Editing a Minibinder Against an Archaeal RNA-Binding Protein

The target is an RNA-binding protein from a Candidatus Bathyarchaeota archaeon, or possibly one domain of it.

Target sequence: MRKTDRKSRGDLPTVRIGKRGITPSLIKEILKNLKKTGIVKVRILKTGFKDHTAEEIAMNIAEATDSNVTKMIGHTFTLRKAKR

Starting binder: PSREEELILEYQRLQRLLASSPRLDASILAAGRLSPEDEEYMKAIPRNVRRSARRNMRSVRRQLREVRAQ

In silico complex, binder last:
Amino acid sequence: MRKTDRKSRGDLPTVRIGKRGITPSLIKEILKNLKKTGIVKVRILKTGFKDHTAEEIAMNIAEATDSNVTKMIGHTFTLRKAKR
Amino acid sequence: PSREEELILEYQRLQRLLASSPRLDASILAAGRLSPEDEEYMKAIPRNVRRSARRNMRSVRRQLREVRAQ
């Protein structure tokens, strides 16, 4: 079974960033998924950008969650738990 | 791409991130009212992103010197 394959990533837990932006509860939810599976997909809703790029948002979330952005396509990015 | 090309692209990515980062603090993180503790926690995130980016740029610059010396 290929857990990191495209199909596996399509079934990953997905967290959405909406009009409230990056909040403590959003970060907690992402951390929970990273602890459970080591990887999480994040979708940025149109209202979640607030004049920022997906890269800016992804880097702030990765910093807050001690994770790495491993994939970025359009409005979606994937985080992988940092080694240590 | 070669190791050198990967490092150059990473350096340019970090430069772009630093150039665009200041507005993230005020806009993306000001989502409704937060407790003082939560507000301080959230404000630290973009500060830490900038600090990490600058640290990573120094590391990339060092690695480029090593690759070019080989």
């Amino acid at each position: 079974m290929r857990k990191t394959d495209r199909k596996s990533r399509g079934d990953l837990p997905t967290v959405r960033i909406g009009k409230r932006g990056i909040t403590p509860s959003l970060i907690k939810e992402i951390l929970k998924n990273l602890k459970k599976t080591g990887i999480v997909k994040v979708r940025i809703l149109k209202t979640g950008f607030k004049d920022h790029t997906a890269e800016e948002i992804a880097m702030n979330i990765a910093e807050a969650t001690d994770s790495n952005v491993t994939k970025m396509i359009g409005h979606t990015f994937t985080l992988r738990k940092a080694k240590r | 791409p070669s190791r050198e090309e990967e490092l150059i692209l990473e350096y340019q990515r970090l430069q772009r991130l630093l150039a665009s980062s200041p507005r993230l603090d005020a806009s993306i993180l000001a989502a409704g009212r937060l407790s003082p503790e939560d507000e301080e926690y959230m404000k630290a995130i973009p500060r830490n992103v900038r600090r990490s980016a600058r640290r990573n740029m120094r590391s990339v610059r060092r690695q480029l010197r090593e690759v070019r010396a080989q």

Nothing here is measured in a lab: the structures are computed, and each outcome rests on a score for the predicted interface.

1. What happens when the binder takes L17→I, L34→I and Y41→I together? L17, in helix 1, rests on target E56 and M59; loop residue L34 grazes target P24; and Y41, in helix 2, lies against target I27. Result: The variant is predicted to bind more weakly, and the starting design remains the current lead. No reliable pose emerges. Isoleucine's branch near the backbone may suit these sites poorly, but the three effects cannot be separated.

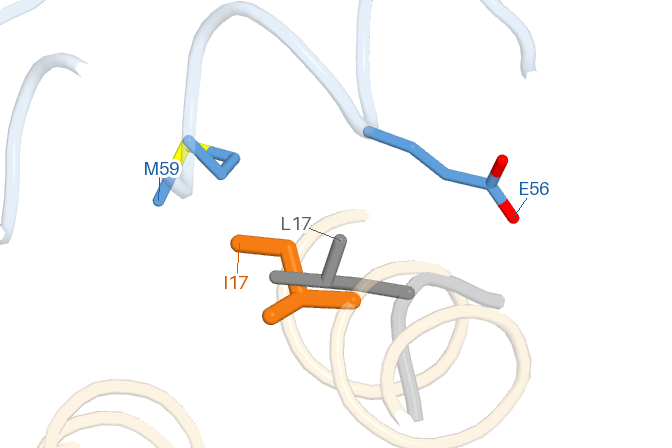
L17→I near target E56 and M59, with the variant laid onto the earlier pose (old side chain gray, new one orange, target residues blue). Throughout, dashed lines are the polar contacts of just the one model drawn; only those that persist from model to model count as bonds in the text.

2. How about P1→H, L24→I and P46→F? The binder's P1 has no lasting target contact, its L24 in helix 1 meets target H52 and N60, and its P46 in helix 2 only brushes target N60. Result: Predicted affinity increases greatly, and this becomes the current lead. The pose shifts: I24 adds target E56, F46 settles against target N60, and H1 stays free. Binder L17 gains target N60 and E63, and binder S20 moves its hydrogen bond from target E56 to N60. Replacing a proline may steady helix 2 while adding contact surface, though no single edit can be credited.

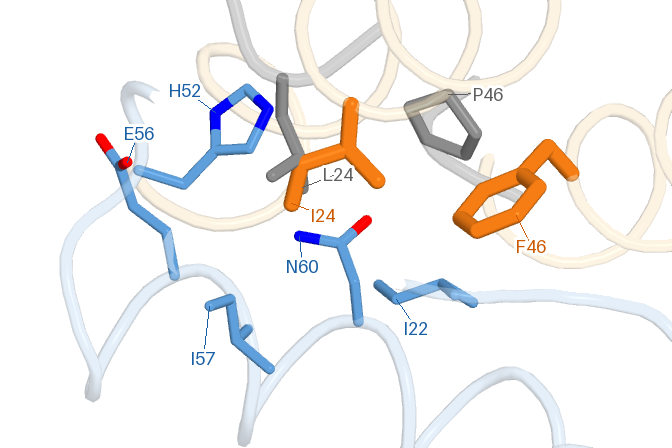
L24→I and P46→F with target I22, H52, E56, I57 and N60.

3. What follows from I24→L, R33→K and M42→K? Binder I24 touches target H52, E56 and N60, loop residue R33 has no regular partner, and M42 in helix 2 covers target I22, T23, P24 and I27. Result: The variant is far inferior by the score and is dropped. It has no dependable pose. A charge on M42's largely nonpolar patch is a plausible cause, but undoing the isoleucine at 24 may also matter.

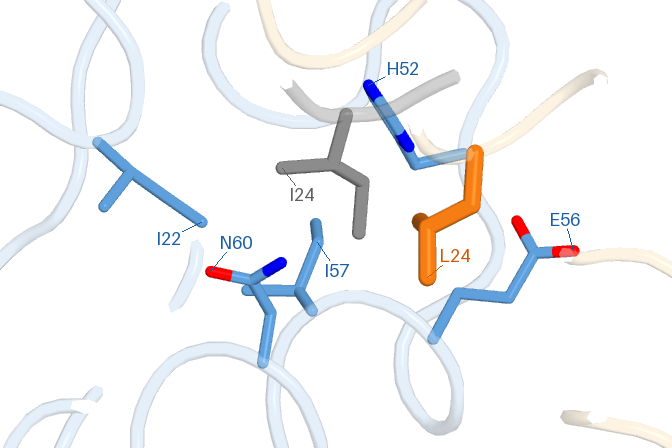
I24→L with target I22, H52, E56, I57 and N60.

4. Does V49→T make a difference? The binder's valine, in helix 2, sits against target E63 and A64. Result: Predicted affinity decreases sharply, so valine stays. T49 keeps E63 but loses A64, and binder S21 loses a hydrogen bond to target N60. Threonine has nearly valine's shape, with a hydroxyl replacing one methyl, which suggests that this spot needs a nonpolar surface.

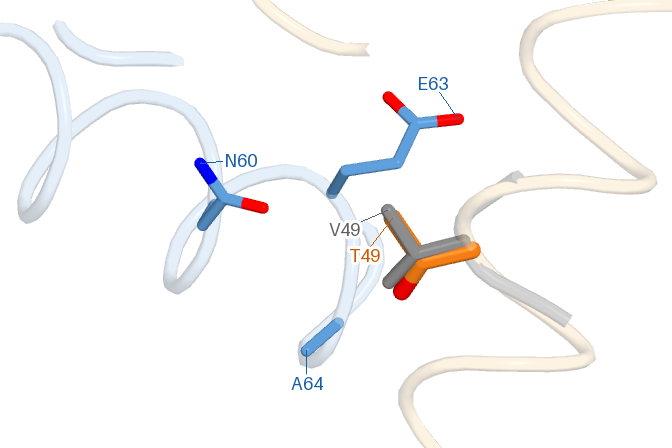
V49→T with target N60, E63 and A64.

5. What do R13→Y, S20→R and N56→R do together? In binder helix 1, R13 leans on target M59, while S20 touches target E56 and hydrogen-bonds to target N60. Binder N56, in helix 2, skims target E63. Result: Binding is predicted to be much weaker, and the edits are discarded. No trustworthy pose is found. Although arginine could pair with the nearby glutamates, it may be too large for serine's place; the other edits could equally be responsible.

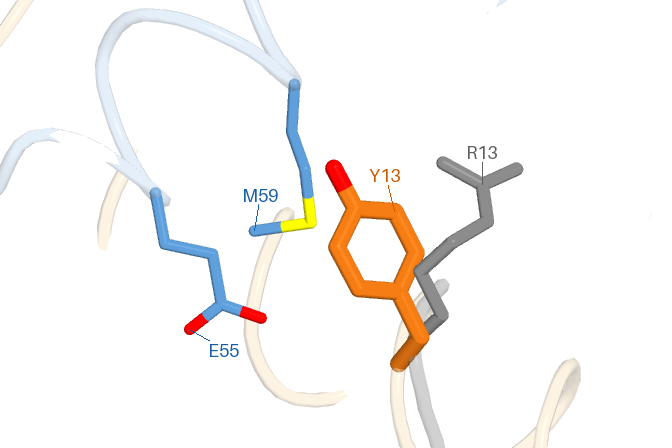
R13→Y near target E55 and M59, with the variant laid onto the earlier pose.

6. What about P22→H? This binder proline lies in helix 1 and makes no consistent contact with the target. Result: The variant is predicted to bind more tightly and becomes the current lead. H22 makes no steady contact either. Elsewhere, binder S52 gains target E63, while binder S21, M42 and I45 lose contacts with target N60, I27 and A64, respectively. These changes do not readily explain the gain. Proline lacks the backbone hydrogen a helix normally uses, so removing it may let helix 1 sit better.

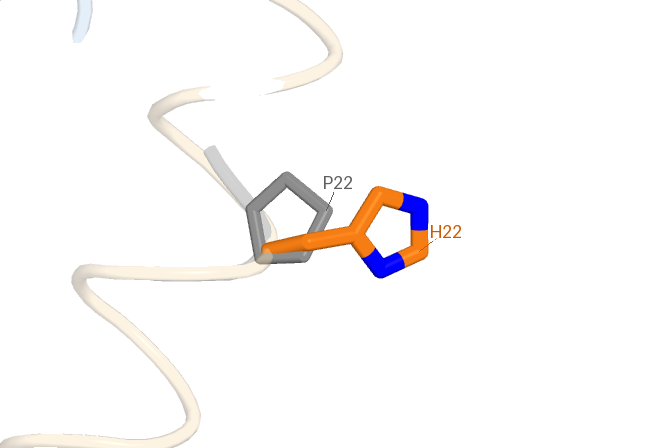
P22→H, with no target residue close enough to be drawn.

7. How does V49→A fare? Binder V49 still rests on target E63 and A64. Result: It is far inferior by the score, and valine is retained. A49 reaches both residues, and binder I45 and F46 also meet A64, but binder L17 loses target N60 and binder S52 loses target E63. Alanine probably leaves space unfilled, so being nonpolar seems insufficient without the right size.

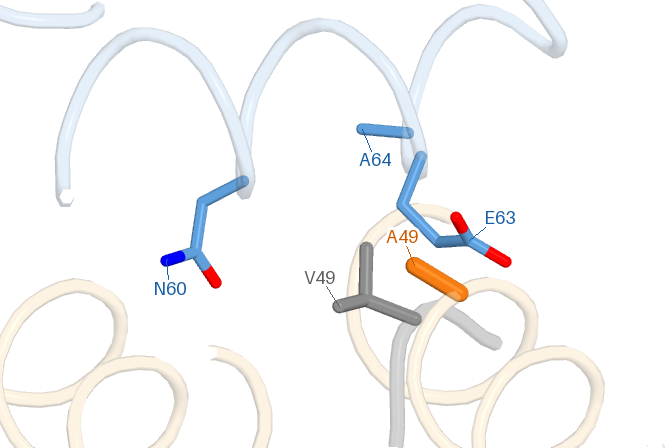
V49→A with target N60, E63 and A64.

8. Does it matter whether position 13 is arginine or lysine? The edit is R13→K, and the binder's arginine lies along target M59. Result: Predicted affinity is essentially unchanged, and the current lead keeps arginine. K13 touches the same methionine, presumably because both residues offer a long hydrocarbon stem.

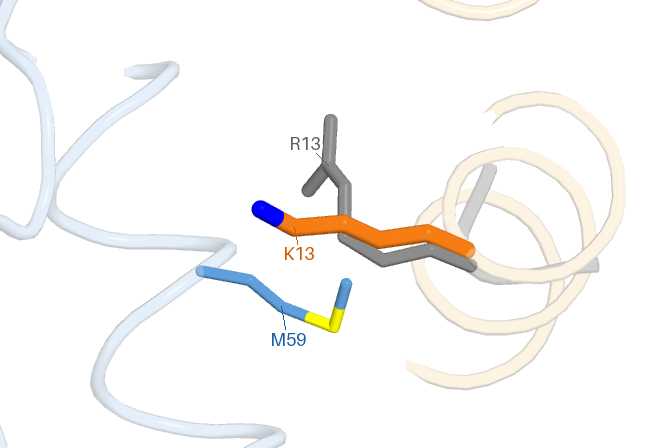
R13→K with target M59.

9. What comes of S21→N? This serine in binder helix 1 only just reaches target N60. Result: The variant is predicted to bind more weakly and is set aside. Yet N21 hydrogen-bonds to N60, binder S27 hydrogen-bonds to target H52, and binder I24 and I28 gain target I57 and F49, respectively. Binder S52 loses target E63. The contacts leave the decline unexplained; extra hydrogen bonds do not guarantee a better prediction.

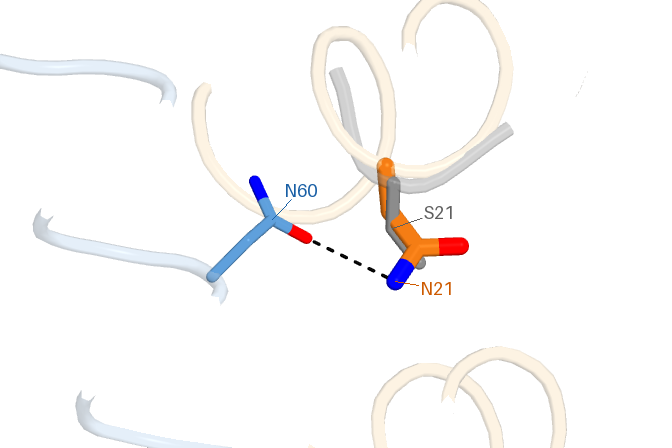
S21→N with target N60.

10. What does L17→K do beside a glutamate? The binder's leucine spans target M59, N60 and E63. Result: Predicted affinity decreases steeply, so leucine remains. K17 keeps M59 and forms a salt bridge with E63, but gives up N60. Binder R13 loses M59, and binder S52 loses E63. The charge pair apparently cannot replace the close fit of leucine's nonpolar side chain.

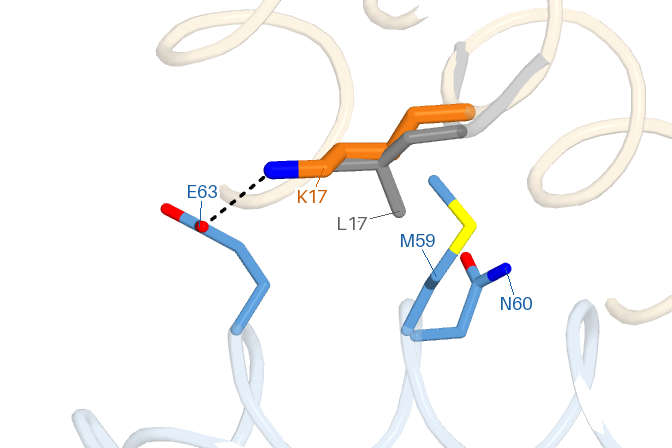
L17→K with target M59, N60 and E63.

11. What is the effect of M42→T? The binder's methionine now stretches over target I22, T23 and P24. Result: The variant is inferior by the score and is not kept. T42 merely grazes P24. Binder I45 takes over target I27 from binder Y41, and binder F46 reaches target I22. Threonine seems too short to cover this patch, even with its neighbors adjusting.

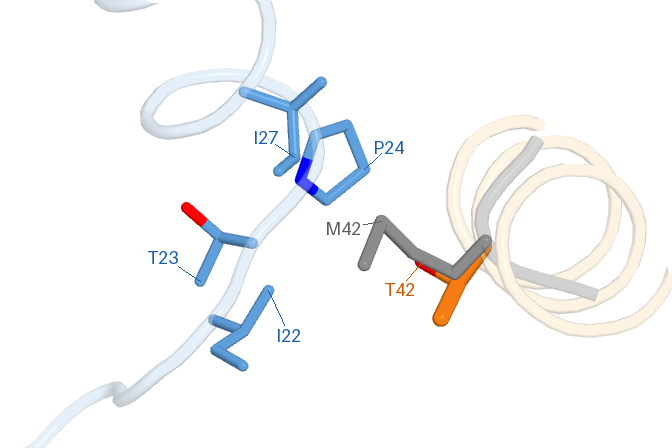
M42→T with target I22, T23, P24 and I27.

12. How do R13→M, I24→Q and I28→F combine? All lie in binder helix 1: R13 touches target M59, I24 touches target H52, E56 and N60, and I28 touches target I22. Result: Much weaker binding is predicted, and the current lead stands. M13 keeps M59 and F28 adds target T23, while Q24 holds H52 and gains I22 but loses E56 and N60. Binder M42 also loses I22. A polar side chain at 24 or crowding by F28 could be the cause.

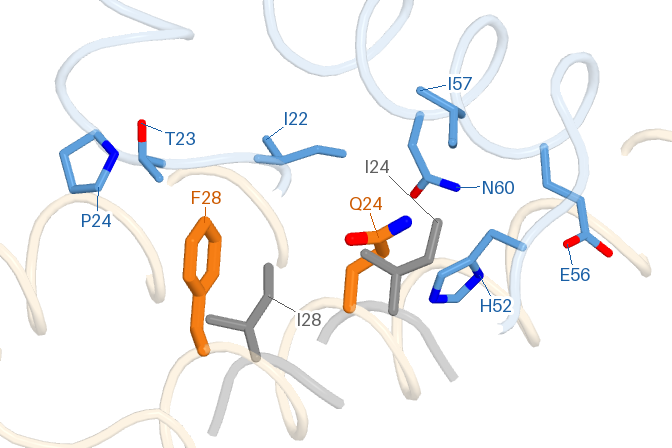
I24→Q and I28→F with target I22, T23, P24, H52, E56, I57 and N60.

13. What happens with R16→L? This arginine in binder helix 1 forms a salt bridge with target E55. Result: The two designs are about level by the score, and arginine is kept. L16 lies against target E55, E56 and M59, and binder M42 regains target I27. Nonpolar contact with methionine and the glutamate stems may offset the lost salt bridge.

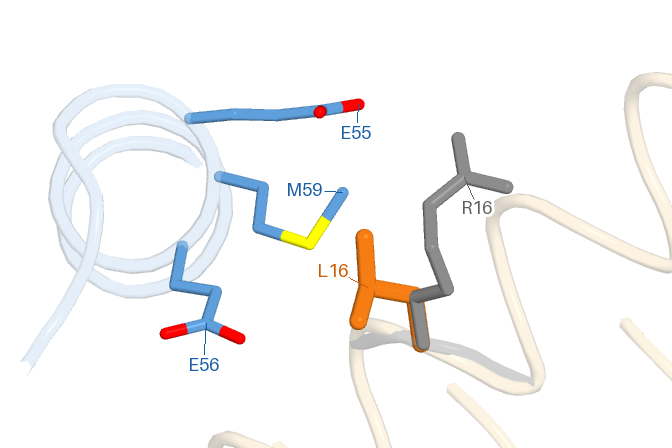
R16→L with target E55, E56 and M59.

14. What about I28→T, Y41→R and F46→S at once? Binder I28 meets target I22, Y41 covers target P24, I27 and K28, and F46 rests on target N60. Result: Predicted affinity decreases greatly, and none is carried forward. In a shifted pose, T28 just brushes P24, R41 touches target I27 and L31, and S46 has no stable partner. Binder D38 gains a salt bridge with K28, but binder R13 and L17 lose target M59, and R16 loses target E55. Making three hydrophobic positions polar together probably unseats the binder.

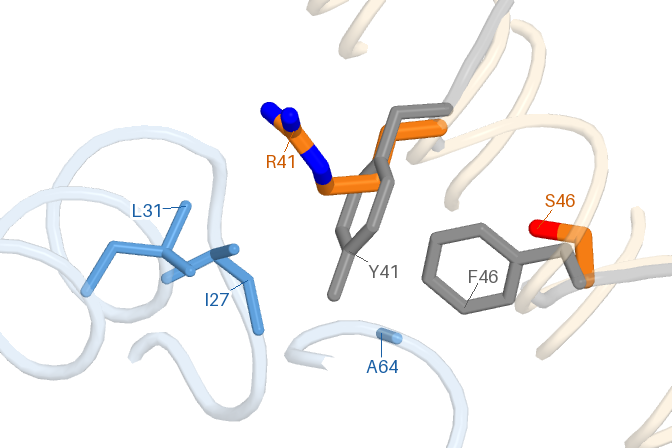
Y41→R and F46→S near target I27, L31 and A64, with the old binder laid onto the new pose.

15. Does one methyl group matter in I28→V? The binder's isoleucine sits against target I22. Result: Predicted binding holds about steady, and the current lead is unchanged. V28 hardly reaches I22, and binder F46 loses target N60. Neither contact appears essential in this setting.

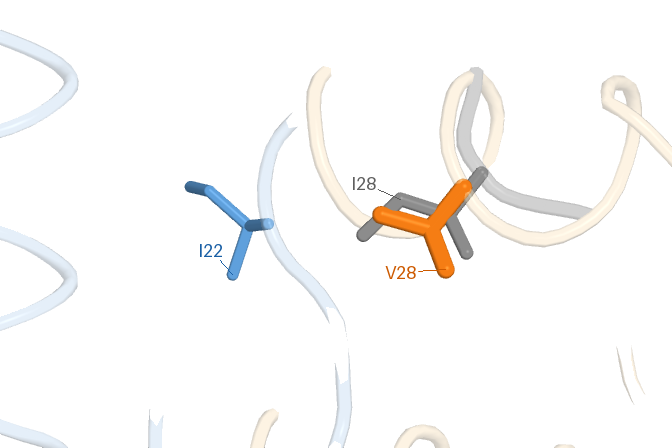
I28→V with target I22.

16. How does I24→K play out? Binder I24 nestles among target H52, E56 and N60. Result: The variant is predicted to bind far more weakly and is dropped. No credible pose remains. Despite the nearby glutamate, this site seems to need a compact nonpolar side chain, which would also fit the contacts that glutamine lost there.

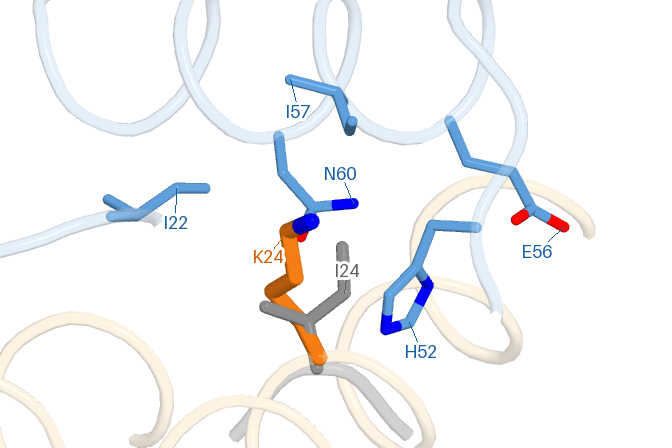
I24→K with target I22, H52, E56, I57 and N60.

17. What follows from S20→D, L34→N and V49→F? Binder S20 touches target E56 and hydrogen-bonds to target N60, L34 now leans on target P24, and V49 meets target E63 and A64. Result: The combination is far inferior by the score and is discarded. Its pose is uncertain. Aspartate might repel E56, asparagine gives up nonpolar surface, and phenylalanine might crowd its neighbors, but this variant cannot distinguish among them.

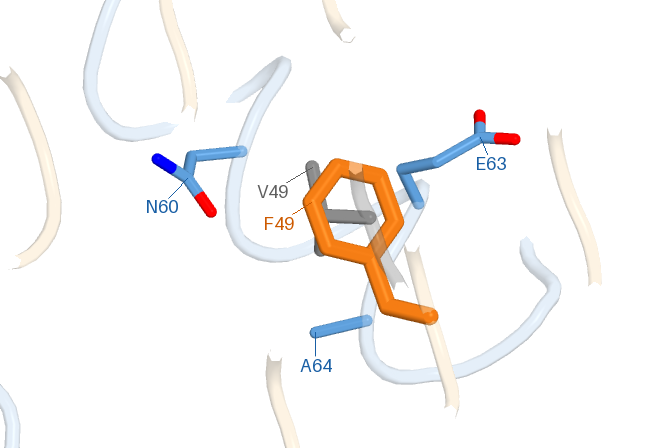
V49→F with target N60, E63 and A64.

18. What does M42→W do? Binder M42 lies across target I22, T23 and P24. Result: Predicted affinity decreases sharply, so methionine stays. W42 touches the same residues. Binder I24 gains target I22, I45 gains target A64, and D38 forms a salt bridge with target K28, while S52 loses target E63. The contacts offer no clear explanation. Taken with threonine, the result suggests a need for both reach and flexibility.

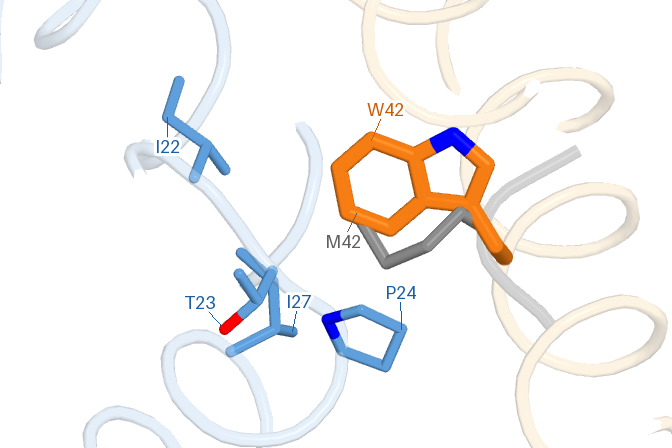
M42→W with target I22, T23, P24 and I27.

19. What does V49→F do by itself? The binder's valine again starts against target E63 and A64. Result: Binding is predicted to be far weaker, and valine remains. No convincing pose is found, so this edit alone could account for variant 17. With threonine apparently too polar, alanine too small and phenylalanine too large, the site seems closely fitted to valine.

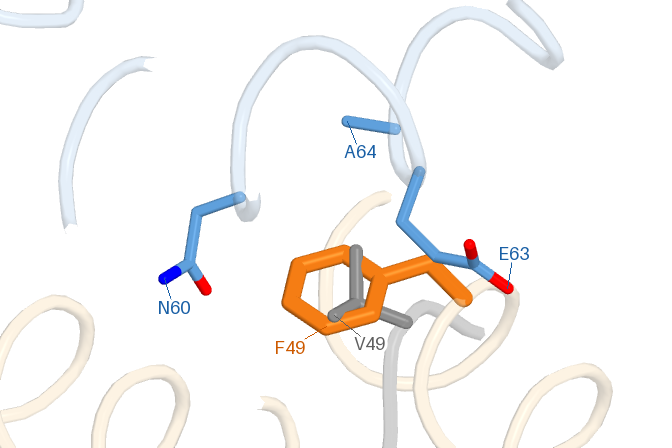
V49→F with target N60, E63 and A64.

The best design overall is variant 6, which carries P1→H, P22→H, L24→I and P46→F. It has a confidently modelled interface and is predicted to bind far more tightly than the starting binder.

Final binder: HSREEELILEYQRLQRLLASSHRIDASILAAGRLSPEDEEYMKAIFRNVRRSARRNMRSVRRQLREVRAQ

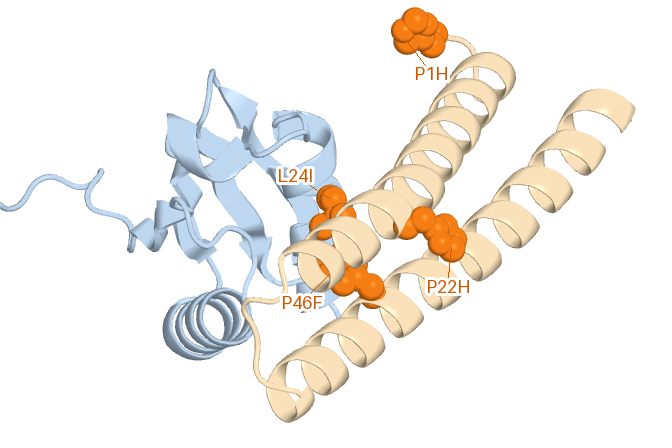
The whole final complex, with the target pale blue, the binder pale orange and side chains that differ from the start as orange spheres.

What does this target want from a binder? The predictions favor well-fitted nonpolar side chains, even beside acidic residues. On the binder, that means leucine at 17 against target M59, N60 and E63; isoleucine at 24 among target H52, E56 and N60; and valine at 49 on target E63 and A64. A flexible methionine at 42 suits target I22, T23 and P24.

Binder Y41 on target P24, I27 and K28, F46 on target N60, and S20 with its hydrogen bond to N60 also support the modelled interface, though none is tested alone. There is latitude at binder positions 13, 16 and 28, which accept lysine, leucine and valine, respectively.

The predictions favor replacing the binder's helical proline at 22, and possibly the one at 46. They argue against lysine at 17 or 24, asparagine at 21, a short or very bulky residue at 42, and any change in size or polarity at 49.